Design review of a minibinder for a Desulfovibrio CesT-family chaperone

The binder covered a surface running from a group of beta strands and their connecting loops across to a helix near the target's C-terminus, with aromatic and aliphatic side chains lying among many acidic ones. The target was a CesT-family type III secretion chaperone from Desulfovibrio, possibly a single domain of it.

Target sequence: MDKKFCFDALAEEGFQPEIDEDGDISFLAGEISLSLILDEEDKDFFSLVCAFEVDDMDQLELFYSAASEASREYRIAKAYIGEIEDECFEIRFCVEGLATPELFRSNLRRYVELLLDMQESVFDACEEDDTDAE

The 65-residue binder met this surface with its helix and third strand, and began as: MIEIEKIGEDEEYAYFLVRVRAGDESVVYRLRVPRDASDEVVYRRALKRAKLLFSQRRRFEARLQ

Nothing was measured experimentally; all structures and binding effects were predicted by computation.

The first design changed binder arginine 32 to lysine and arginine 63 to tyrosine. Arg32 had formed a salt bridge with target Asp124, and Arg63 with target Asp20 and Asp22. Predicted binding was reduced, and the binder could not be placed reliably. Weaker charge pairing at either site may have been responsible.

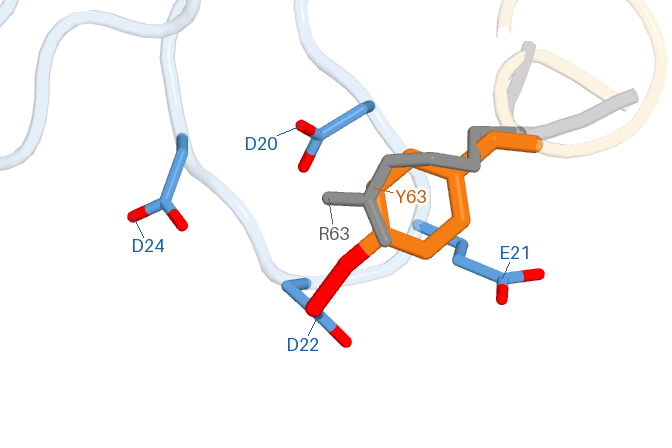
Arginine 63 to tyrosine, with the old side chain gray, the new one orange, and target Asp20, Glu21, Asp22 and Asp24 blue. In every panel, a dashed line is a polar contact in that particular model; a bond that most other predictions lack is treated as absent in the text.

Next came glutamine 56 to arginine with leucine 64 to glutamine. Gln56, on the binder helix, had hydrogen-bonded to the backbone of target Ser33 and Ala51, while Leu64, in the tail, lay against target Glu18 and Asp20. Predicted affinity was far lower, and no dependable complex emerged. Arginine may have been too long to reproduce glutamine's backbone bonds, though its effect was not isolated.

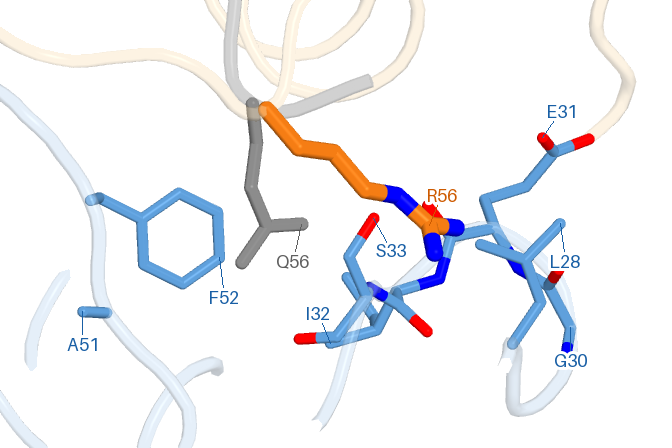
Glutamine 56 to arginine, overlaid on the parent's pose near target Ser33, Ala51 and Phe52.

Changing proline 34 to serine altered a third-strand residue that only grazed target Asp132. This was predicted to improve binding, and the design became the parent sequence. Serine merely brushed target Glu128, but binder Arg45 gained salt bridges to target Asp124 and Glu127, suggesting an indirect benefit from a local adjustment.

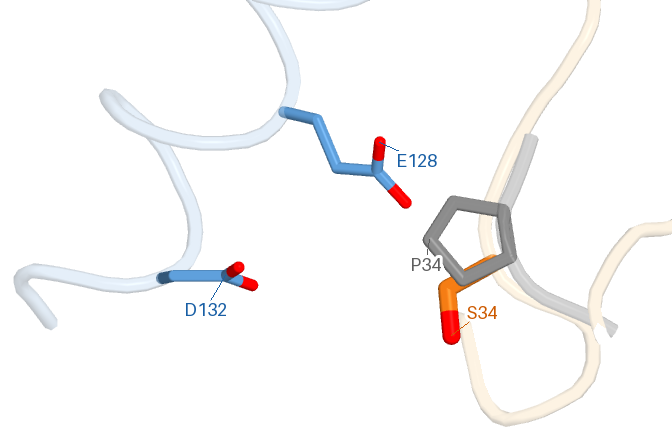
Proline 34 to serine, with target Glu128 and Asp132.

On the same strand, leucine 31 to asparagine replaced a side chain in marginal contact with target Glu127. Predicted binding was reduced. Asparagine made no lasting contact, and binder Arg45 lost its new salt bridges, so the leucine may have supported the fold that positioned it.

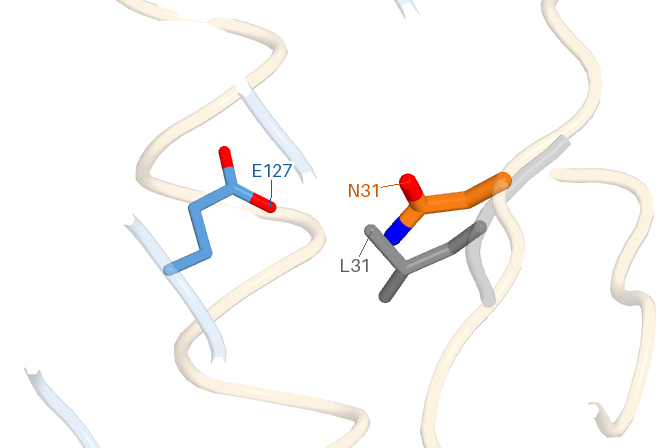
Leucine 31 to asparagine, beside target Glu127.

Arginine 32 to histidine was combined with arginine 49 to alanine. Arg32 had paired with target Asp124 and Glu128, and helical Arg49 with target Asp124 and Glu127 while touching Phe123. The pair was predicted to impair binding severely, leaving the binder's position uncertain. Removing positive charge opposite the acidic target helix was the likely cause.

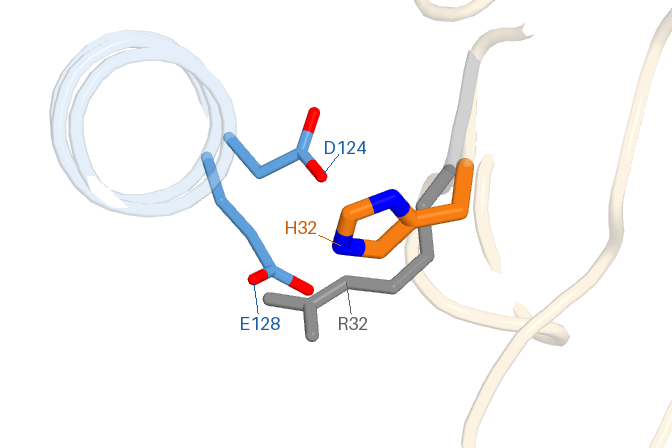
Arginine 32 to histidine, overlaid on the parent's pose near target Asp124 and Glu128.

Along the binder helix, valine 41 to threonine accompanied phenylalanine 60 to arginine. Val41 had touched target Thr131, and Phe60 had rested on target Ser26, Phe27, Leu28 and Ser33. Predicted affinity was higher, and both substitutions entered the parent sequence. Thr41 had no persistent partner, whereas Arg60 stayed against target Leu28 and Ser33, hydrogen-bonded to Ser26 and formed a salt bridge with Glu18. Its long chain and charged tip plausibly suited this mixed patch, although the substitutions were not separated. Elsewhere, binder Arg49 traded its bridge to target Asp124 for a hydrogen bond to Gln119.

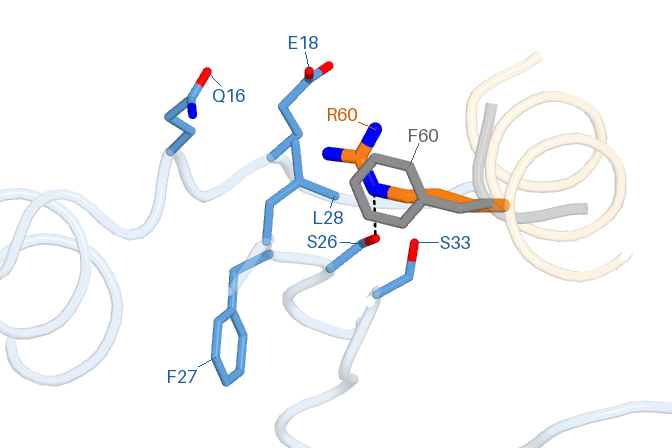
Phenylalanine 60 to arginine, among target Glu18, Ser26, Leu28 and Ser33.

Leucine 64 to arginine changed the tail residue lying against target Glu18 and Asp20. Predicted binding was reduced. The arginine formed a salt bridge with Glu18, but that carboxylate already had binder Arg60 as a partner, and the extra charge perhaps did not repay the lost packing.

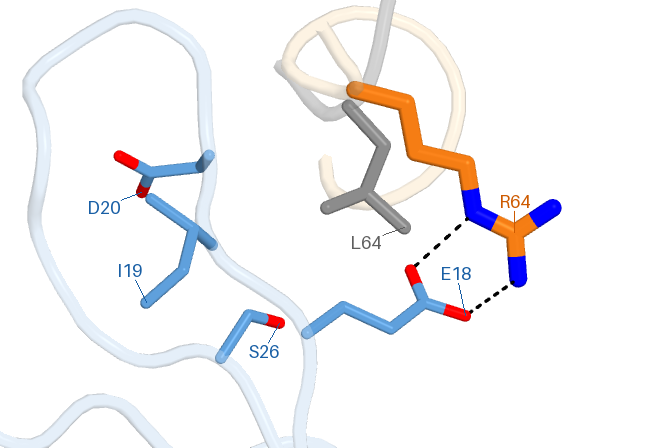
Leucine 64 to arginine, with target Glu18, Ile19, Asp20 and Ser26.

Another design combined lysine 6 to arginine with valine 27 to leucine. Lys6, on the first strand, had no regular target contact, and Val27, on the third, touched target Glu31. Predicted binding was improved, and both were carried into the parent sequence. Arg6 remained unengaged and Leu27 touched the same glutamate, so the contacts did not explain the gain.

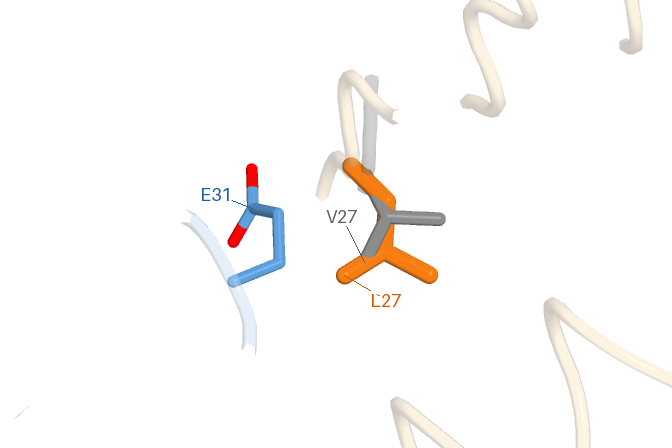
Valine 27 to leucine, beside target Glu31.

Arginine 44 to lysine and arginine 60 to lysine followed. Helical Arg44 had no stable partner in this parent, while Arg60 bonded to target Glu18 and Ser26. Predicted affinity was much lower. Lys44 stayed unengaged; Lys60 kept the Glu18 salt bridge but lost the Ser26 hydrogen bond, and binder Arg45 lost its bridges to the target helix. Charge alone seemed insufficient, perhaps because arginine's broad tip can span partners that lysine cannot.

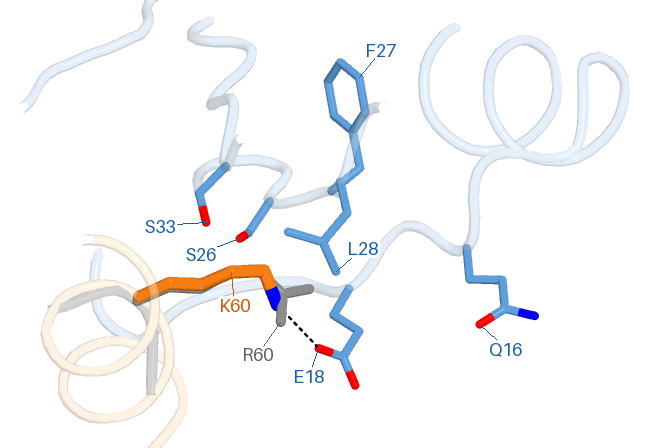
Arginine 60 to lysine, among target Glu18, Ser26, Phe27 and Leu28.

Lysine 48 to arginine altered a helical residue paired with target Glu127. Predicted binding was essentially unchanged, and the parent sequence kept lysine. Arginine preserved the salt bridge and added a hydrogen bond to target Gln59, apparently of little net value.

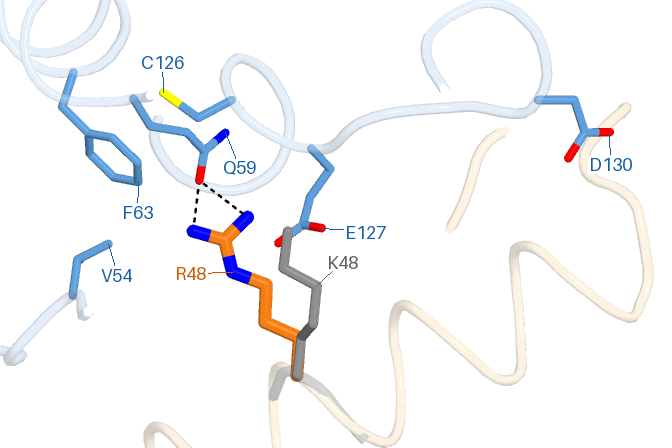
Lysine 48 to arginine, near target Gln59, Glu127 and Asp130.

Leucine 27 to glutamine came with arginine 32 to glutamate. Leu27 had touched target Glu31, and Arg32 by now bridged target Glu120 and Asp124. Predicted binding was sharply reduced, with no trustworthy placement of the binder. Repulsion between the new glutamate and those acids was a likely contributor.

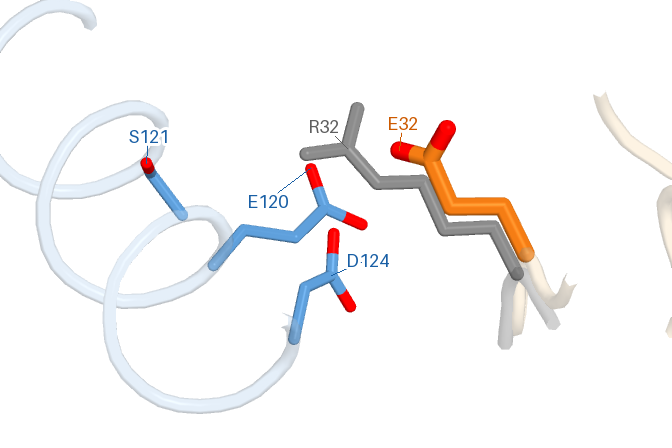
Arginine 32 to glutamate, overlaid on the parent's pose near target Glu120, Ser121 and Asp124.

The next design changed arginine 59 to lysine and leucine 64 to phenylalanine. Helical Arg59 had paired with target Glu90, and Leu64 had contacted target Glu18 and Asp20. Together they were predicted to impair binding. Lys59 switched to target Glu53, while Phe64 spread onto target Ile19 and Ser26 as well. Either the changed pairing or the bulkier ring could have been the cost.

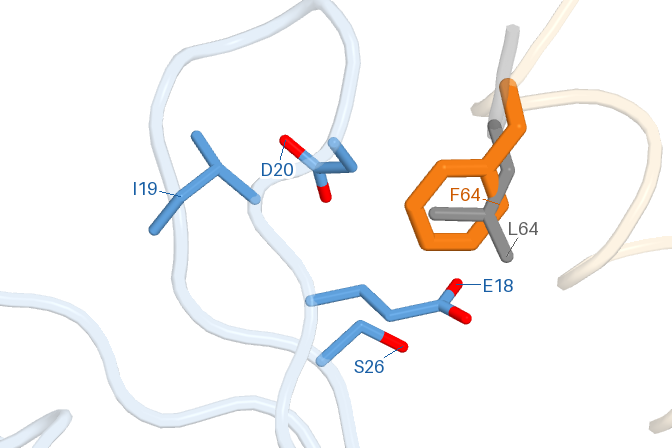
Leucine 64 to phenylalanine, with target Glu18, Ile19, Asp20 and Ser26.

Arginine 49 to serine was paired with glutamine 56 to valine. The old residues had hydrogen-bonded to target Gln119 and to the backbone of target Ser33 and Ala51, respectively. Predicted affinity was far lower, and the modelled complex was unreliable. Valine's side chain cannot hydrogen-bond, serine has little reach, and neither favors a helix, any of which might have mattered.

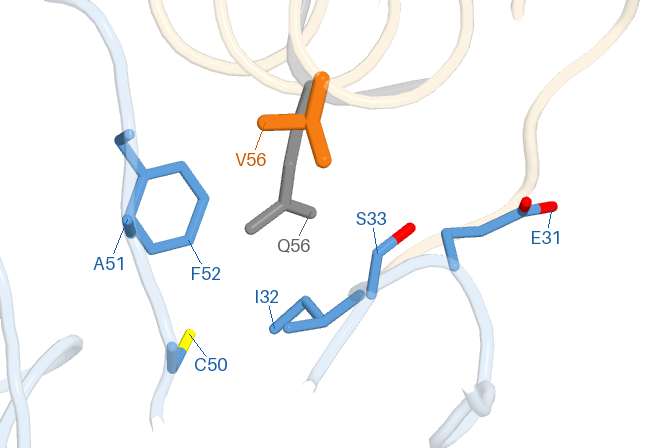
Glutamine 56 to valine, overlaid on the parent's pose near target Ser33, Ala51 and Phe52.

Arginine 32 to serine and leucine 64 to isoleucine replaced the partner of target Glu120 and Asp124 and the residue resting on target Glu18 and Asp20. Predicted binding was reduced. Ile64 kept leucine's contacts, whereas Ser32 scarcely reached Asp124, making the lost salt bridges the more probable explanation.

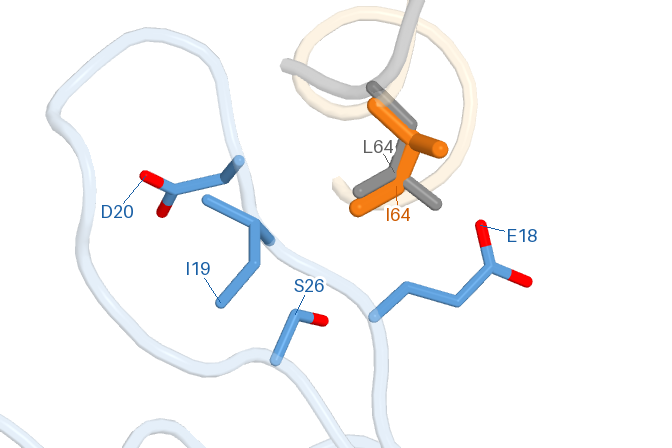
Leucine 64 to isoleucine, with target Glu18, Ile19, Asp20 and Ser26.

On the binder helix, arginine 57 to tyrosine changed the salt-bridge partner of target Glu31. It was predicted to impair binding. Tyrosine found no consistent contact, and binder Lys48 no longer packed against target Glu127. The neutral ring presumably could not replace the charge pair.

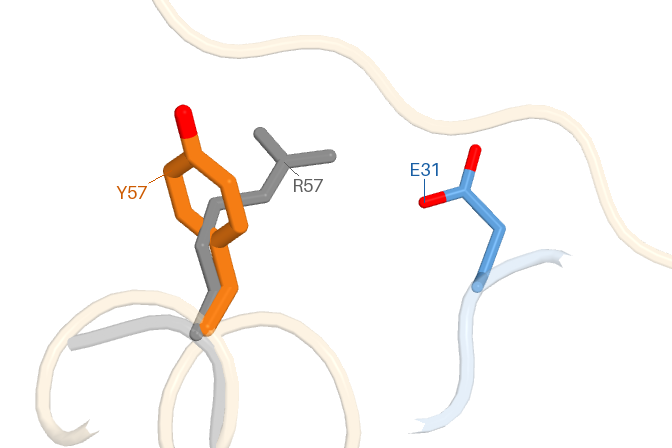
Arginine 57 to tyrosine, beside target Glu31.

Arginine 60 to tyrosine, made alone, revisited the residue bonded to target Glu18 and Ser26. Predicted binding was greatly reduced. Tyrosine lay against the residues the original phenylalanine had touched, making neither polar bond, and binder Arg32 and Arg45 lost salt bridges while Arg49 gained some. This supported the inference that position 60 needed polar bonding as well as packing.

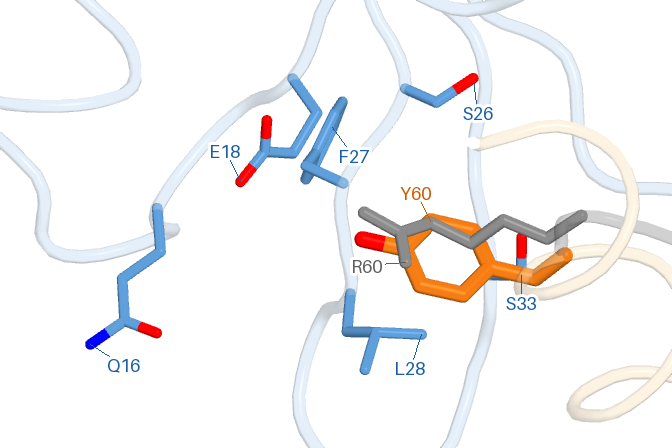
Arginine 60 to tyrosine, among target Glu18, Ser26, Phe27, Leu28 and Ser33.

With arginine 49 to histidine, the residue hydrogen-bonded to target Gln119 was changed on its own. Predicted affinity was lower. Histidine only skimmed Gln119, probably being too short to keep the bond, and would carry little charge beside the acidic helix.

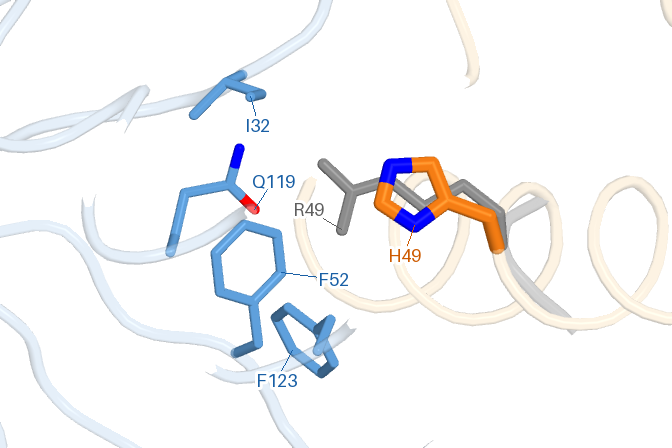
Arginine 49 to histidine, with target Ile32, Phe52, Gln119 and Phe123.

Threonine 41 to leucine was made with leucine 53 to lysine, both on the binder helix. Thr41 had lightly touched target Thr131, and Leu53 had rested against target Glu31. The design was predicted to impair binding strongly and gave no credible docked arrangement. Despite the nearby glutamate, position 53 may need hydrophobic packing, though a contribution from Leu41 could not be excluded.

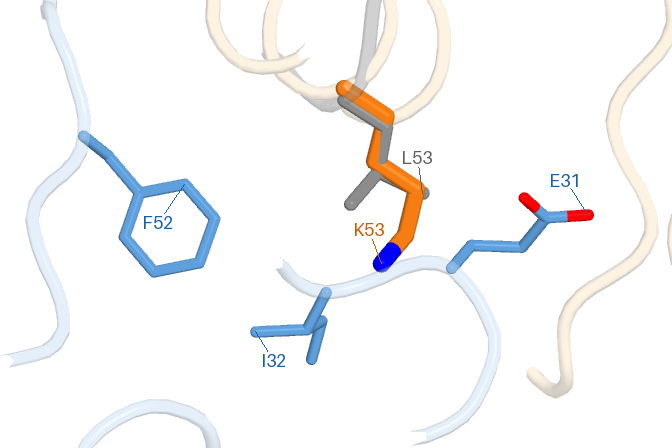
Leucine 53 to lysine, overlaid on the parent's pose near target Glu31, Ile32 and Phe52.

The best design overall carried lysine 6 to arginine, valine 27 to leucine, proline 34 to serine, valine 41 to threonine and phenylalanine 60 to arginine. Its predicted binding was greatly improved over the start, and its interface was modelled with confidence.

Final sequence: MIEIERIGEDEEYAYFLVRVRAGDESLVYRLRVSRDASDETVYRRALKRAKLLFSQRRRREARLQ

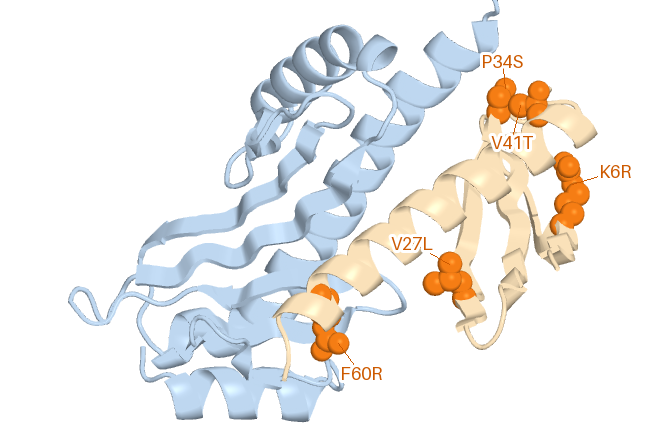
The whole final complex, with the target pale blue, the binder pale orange and side chains that differ from the start as orange spheres.

The predictions favored a binder that met this target's acids with long, positive side chains. Against the target helix, that meant binder Arg32 for Glu120 and Asp124, Arg45 for Asp124 and Glu127, and lysine or arginine at 48 for Glu127, with Arg49 reaching Gln119. Across the target's strands and loops, the best-supported choice was binder Arg60 for Glu18 and Ser26, alongside Arg57 for Glu31. Binder Gln56 bonded to the target backbone, Arg59 to target Glu90, and Arg63 to target Asp20 and Asp22, but these were changed only in pairs; binder Lys51 on target Asp55 and binder Leu52 on target Phe123 were never varied. The predictions also favored serine over proline at binder position 34 and keeping leucine at 31, 64 and, less certainly, 53. They argued against aromatic residues at 57 or 60, shorter or acidic replacements for the arginines facing the target helix, and assuming that lysine could stand in for arginine or that any added positive charge would help.